# Side-chain replacements in a nanobody against a chromosome segregation ATPase

The target, a chromosome segregation ATPase or possibly one domain of it: MSARELQDQLNALREQLDKNPPLTEAEREDLNALMRKIELELELETKTKDVNLADNVNLAVDRFEIEHPTLAATLRQIGTALHSMGI

The starting nanobody: QVQLVESGGGLVQAGGSLRLSCAASGSISNVTLMGWYRQAPGKERELVAAIFKGGGTEYADSVKGRFTISRDNAKNTVYLQMNSLKPEDTAVYYCNFLLFVEDEDSDEFRRYWGKGTPVTVSS

The site was mostly helical. It included target Ala3, Arg4, Leu6 and Gln7 near the N-terminus, and a later stretch where target Leu40 and Leu42 lay among Arg36, Glu39, Glu43 and Glu45. Every structure and binding outcome here came from computation, not experiment.

Numbering is sequential along each chain, with no antibody scheme. Replacements were always in the nanobody, and each mutant was built on and compared with the incumbent, the best design up to then.

## Asp105Glu and Glu108Ser

In CDR3, Asp105 had no lasting contact with the target, and Glu108 only grazed target Ala3. Predicted affinity rose, and this mutant became the incumbent. Glu105 stayed clear of the target and Ser108 kept the same marginal contact, so the contacts did not explain the gain.

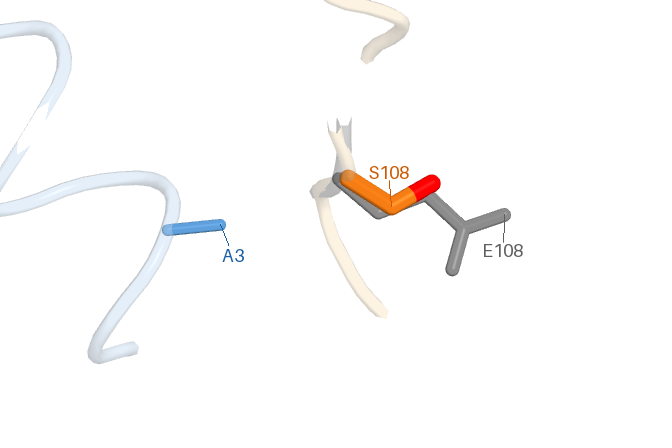
Glu108Ser beside target Ala3, with the old side chain in gray, the new one in orange and the target in blue. The close-ups each come from a single predicted structure, whose polar contacts are dashed; the text counts only contacts that most of the models share.

## Lys53Leu and Ser108Glu

CDR2 Lys53 brushed target Gln7, Asn11 and Arg14, while Ser108 lay at the edge of target Ala3. The pair was computed to be strongly unfavorable and was dropped. Leu53 found no steady partner, and Glu108 still skimmed target Ala3. Undoing part of the previous mutant may have contributed, but these small contact changes left the size of the loss unexplained.

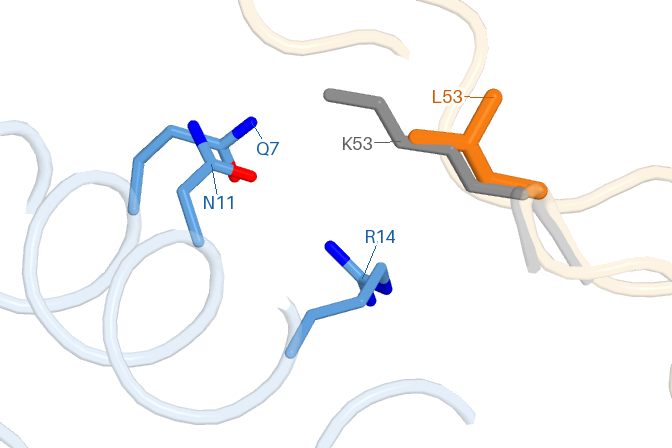
Lys53Leu with target Gln7, Asn11 and Arg14.

## Ser29Phe, Thr32Arg, Lys53Ser and Arg111Lys

In CDR1, Ser29 had no regular partner and Thr32 rested on target Glu39. Lys53 was peripheral, and CDR3 Arg111 lay against target Glu43 while hydrogen-bonding to the backbone of target Leu42. The predicted effect was positive, and all four replacements were carried forward.

Arg32 hydrogen-bonded to target Gln7 and Asn11, packed against Leu10 and Glu39, and formed a salt bridge with that glutamate. Lys111 bonded to the backbone of target Glu43 and paired with target Glu45. Phe29 and Ser53 made little or no contact. Arginine's reach across both parts of the site was a plausible source of the gain, though this mutant did not isolate it.

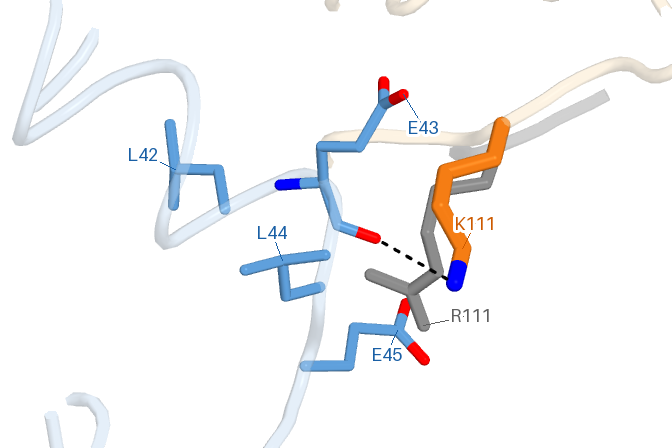
Arg111Lys with target Leu42, Glu43, Leu44 and Glu45.

## Leu33Phe and Ala50Arg

CDR1 Leu33 sat against target Glu39, Leu40 and Glu43, and CDR2 Ala50 just reached target Leu40. These replacements were expected to hurt, so the incumbent stayed.

Arg50 took over the contact with target Leu40 and made a salt bridge to target Glu43, but nanobody Glu58 lost its bridge to target Arg36. Two larger side chains may have crowded this patch enough to outweigh the new pairing.

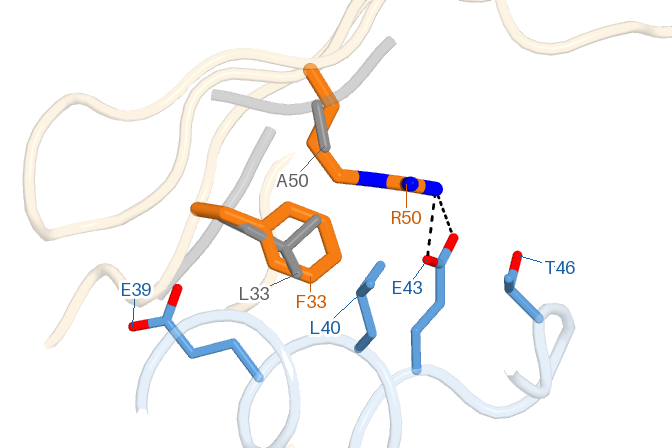
Leu33Phe and Ala50Arg with target Glu39, Leu40, Glu43 and Thr46.

## Gly54Ser and Asp107Lys

CDR2 Gly54 lightly touched target Arg14, and CDR3 Asp107 formed a salt bridge with target Arg4. Predicted affinity fell sharply, and the mutant was discarded. It had no reliable modelled complex. Repulsion between Lys107 and target Arg4 was a reasonable suspect, although losing the flexible glycine could also have mattered.

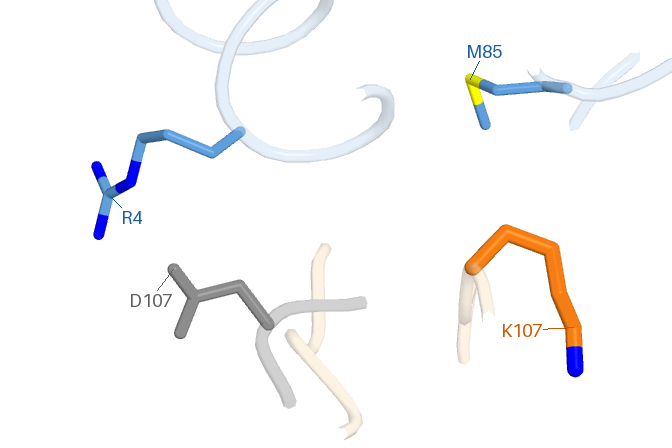
Asp107Lys overlaid on the incumbent's pose, with target Arg4 and Met85.

## Arg32Ile and Ser53Gly

Arg32 linked target Gln7, Leu10, Asn11 and Glu39, whereas Ser53 only grazed that glutamate. The predicted effect was negative, and neither replacement was kept. Ile32 retained only packing against target Glu39, and Gly53 had no stable contact. The loss probably reflected isoleucine's inability to supply arginine's hydrogen bonds and charge.

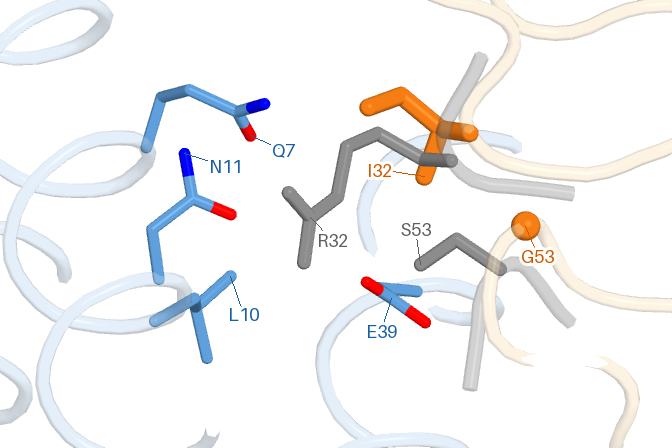
Arg32Ile and Ser53Gly with target Gln7, Leu10, Asn11 and Glu39.

## Gly54Leu and Phe100Leu

Gly54 bordered target Arg14, and CDR3 Phe100 covered target Ala3, Arg4 and Gln7. This combination was expected to hurt badly, leaving the incumbent in place.

Leu100 kept the same neighbors, and Leu54 added contacts with target Leu10, Arg14 and Met35. However, nanobody Arg32 lost its hydrogen bond to target Gln7 and its packing against target Leu10. Bulk at position 54 may have displaced the arginine, or Leu100 may have covered its patch less well than a ring.

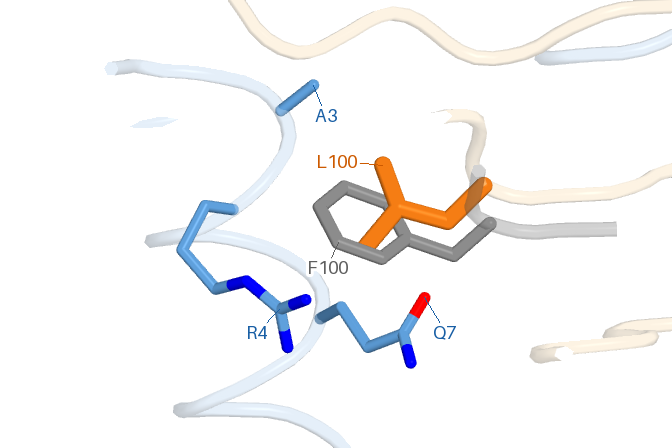
Phe100Leu with target Ala3, Arg4 and Gln7.

## Arg32Ile and Ser106Asp

Arg32 held its polar network with target Gln7, Asn11 and Glu39, while CDR3 Ser106 had no consistent partner. Predicted affinity fell, and the pair was set aside. Ile32 again merely rested on target Glu39, and Asp106 brushed target Met1. New hydrogen bonds from nanobody Ser53 to target Glu39 apparently did not compensate for the missing arginine.

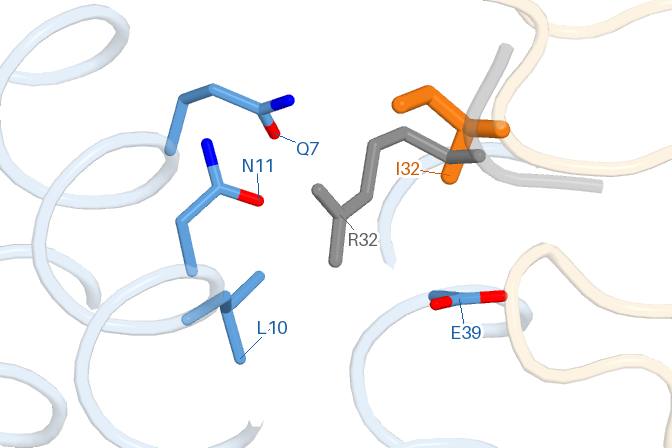
Arg32Ile with target Gln7, Leu10, Asn11 and Glu39.

## Phe52Gln, Thr57Glu, Glu102Asn and Phe109Met

In CDR2, Phe52 lay across target Arg36, Glu39 and Leu40, and Thr57 skimmed target Arg36. In CDR3, Glu102 paired with target Arg4, and Phe109 nestled among target Ala3, Leu6, Gln7, Leu42 and Met85. The set was computed to be highly unfavorable and was rejected. No dependable binding geometry emerged, plausibly because two aromatic rings and a salt bridge were removed together.

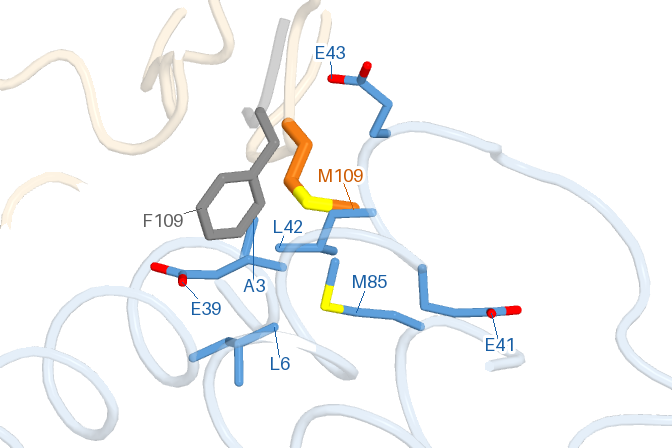
Phe109Met overlaid on the incumbent's pose, with target residues including Ala3, Leu6, Leu42 and Met85.

## Arg32Thr and Lys111Arg

Both positions returned to their starting residues. Arg32 had spanned target Gln7, Leu10, Asn11 and Glu39, and Lys111 had engaged target Glu43 and Glu45. The predicted effect was strongly negative, so the incumbent held.

Thr32 touched only target Glu39. Arg111 bonded to the backbone of target Glu43 and Leu44 but lacked the salt bridge to target Glu45. Together with both isoleucine mutants, this suggested that Arg32 mattered, although it was never replaced alone.

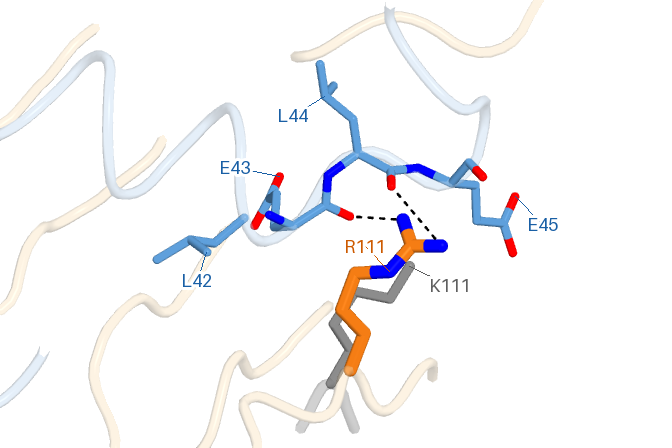
Lys111Arg with target Leu42, Glu43, Leu44 and Glu45.

## Met34Lys and Thr57Ser

CDR1 Met34 made no sustained target contact, and Thr57 only just met target Arg36. The pair was computed to be favorable and gave the new incumbent.

Neither new side chain engaged the target steadily. Elsewhere, nanobody Ser53 gained hydrogen bonds to target Glu39 and nanobody Leu98 settled against target Glu43, while nanobody Glu58 lost its bridge to target Arg36. The benefit was presumably indirect.

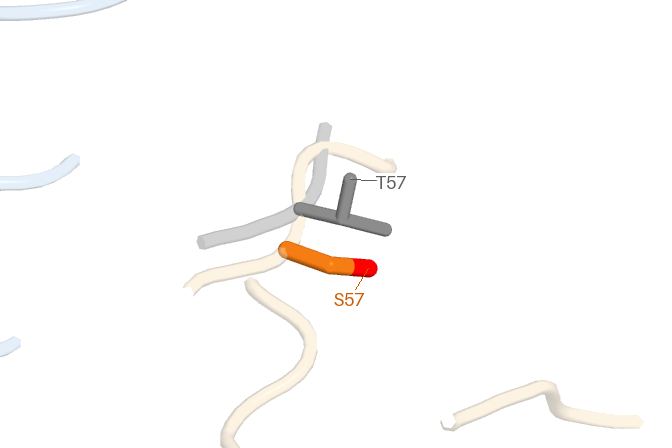
Thr57Ser, with no target residue near enough to be drawn.

## Gly54Thr and Leu98Asp

Gly54 sat at the fringe of target Arg14, and CDR3 Leu98 pressed against target Leu42 and Glu43. Predicted affinity fell steeply, and the incumbent remained. The mutant could not be placed with confidence. An aspartate facing a leucine and a glutamate was likely a poor match, and enlarging Gly54 had again accompanied a large loss.

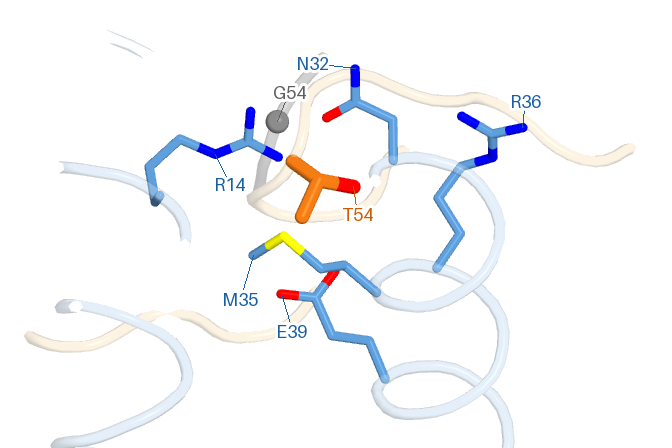
Gly54Thr overlaid on the incumbent's pose, with target Arg14, Asn32, Met35, Arg36 and Glu39.

## Ser53Tyr and Phe109Tyr

Ser53 hydrogen-bonded to target Glu39, and Phe109 occupied the largely nonpolar patch around target Leu6, Leu42 and Met85. The two tyrosines were expected to hurt and were not retained.

Tyr53 leaned on target Arg14 and gave up the bonds to target Glu39. Tyr109 gained hydrogen bonds to target Gln7 but lost target Met85. The new interactions seemed to be worth less than those they displaced.

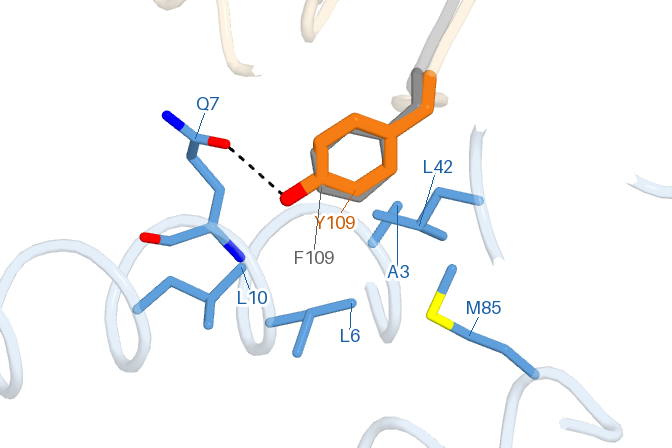
Phe109Tyr with target Ala3, Leu6, Gln7, Leu10, Leu42 and Met85.

## Arg32Ser, Phe100Val, Asp107Asn and Phe109Ile

Arg32 bonded to target Gln7, Asn11 and Glu39, and Asp107 paired with target Arg4. Both phenylalanines contacted target Ala3 and Gln7, among other residues. A large fall in predicted affinity ruled this mutant out. With no trustworthy complex to inspect, the loss of charges could not be separated from the loss of aromatic surface.

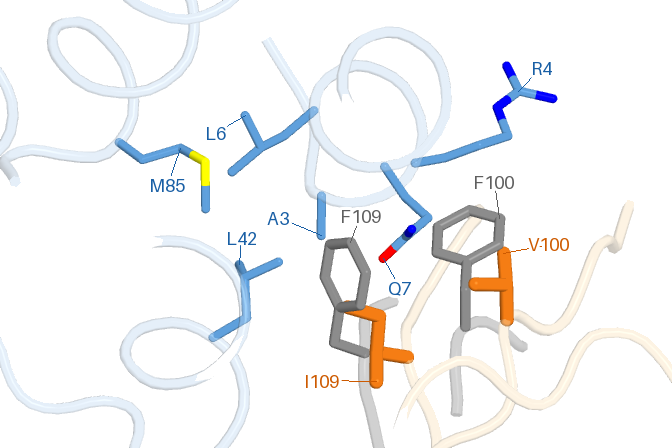
Phe109Ile and Phe100Val with target Ala3, Arg4, Leu6, Gln7, Leu42 and Met85.

## Phe52Arg, Asn96Arg, Asp107Glu and Phe109His

Phe52 covered target Arg36, Glu39 and Leu40, and CDR3 Asn96 grazed target Glu43. Asp107 bridged to target Arg4, while Phe109 filled the patch around target Leu6. The predicted effect was severely negative, and nothing was carried forward. The binding arrangement was uncertain. Putting Arg52 near target Arg36 and a more polar ring at 109 were both possible causes.

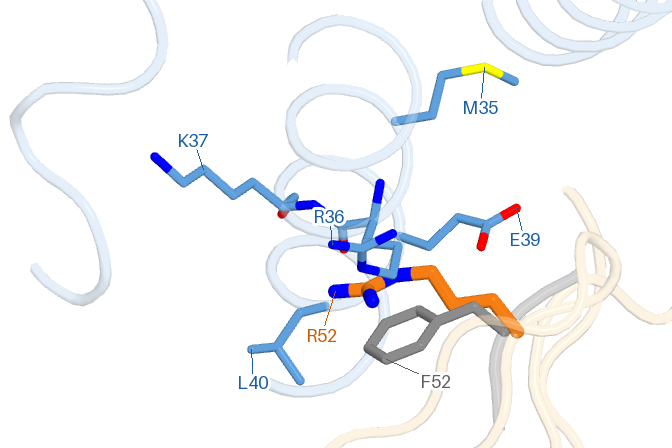
Phe52Arg overlaid on the incumbent's pose, with target Met35, Arg36, Lys37, Glu39 and Leu40.

## Leu98Val and Phe109Met

Leu98 touched target Leu42 and Glu43, and Phe109 touched target Ala3, Leu6, Gln7, Leu42 and Met85. The pair was computed to be very unfavorable, and the incumbent stood. No convincing complex formed in the model even though both replacements were hydrophobic, suggesting that size and shape mattered at one or both positions.

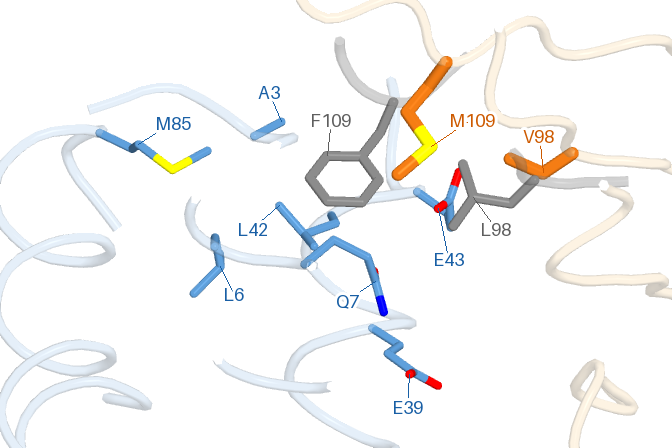
Phe109Met and Leu98Val with target Ala3, Leu6, Gln7, Glu39, Leu42, Glu43 and Met85.

## The resulting design and the target's preferences

The best design overall: QVQLVESGGGLVQAGGSLRLSCAASGSIFNVRLKGWYRQAPGKERELVAAIFSGGGSEYADSVKGRFTISRDNAKNTVYLQMNSLKPEDTAVYYCNFLLFVEDEESDSFRKYWGKGTPVTVSS

It carried Ser29Phe, Thr32Arg, Met34Lys, Lys53Ser, Thr57Ser, Asp105Glu, Glu108Ser and Arg111Lys. Its predicted affinity was far above the starting nanobody's, and its interface was modelled with confidence.

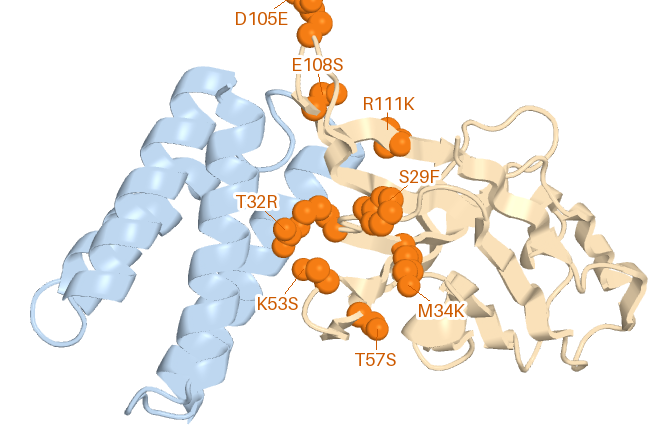
The whole final complex, with the target in pale blue, the nanobody in pale orange and side chains that differ from the start as orange spheres.

The predictions favored substantial hydrophobic side chains at the center of the interface: nanobody Phe100 and Phe109 on the target's N-terminal helix, Leu98 against target Leu42, and Phe52 over target Leu40. Around these they favored matched polar groups. Nanobody Arg32 joined target Gln7, Asn11 and Glu39, with the small Ser53 also bonding to that glutamate. Acidic Glu102 and Asp107 paired with target Arg4, while nanobody Leu33, Lys111 and framework Tyr37 met target Glu43.

The predictions argued against shortening Arg32, reversing the charge at 107, adding bulk at 33, 50, 53 or 54, and making the central hydrophobic residues smaller or more polar. Because every mutant combined replacements, these position-by-position preferences remained inferences.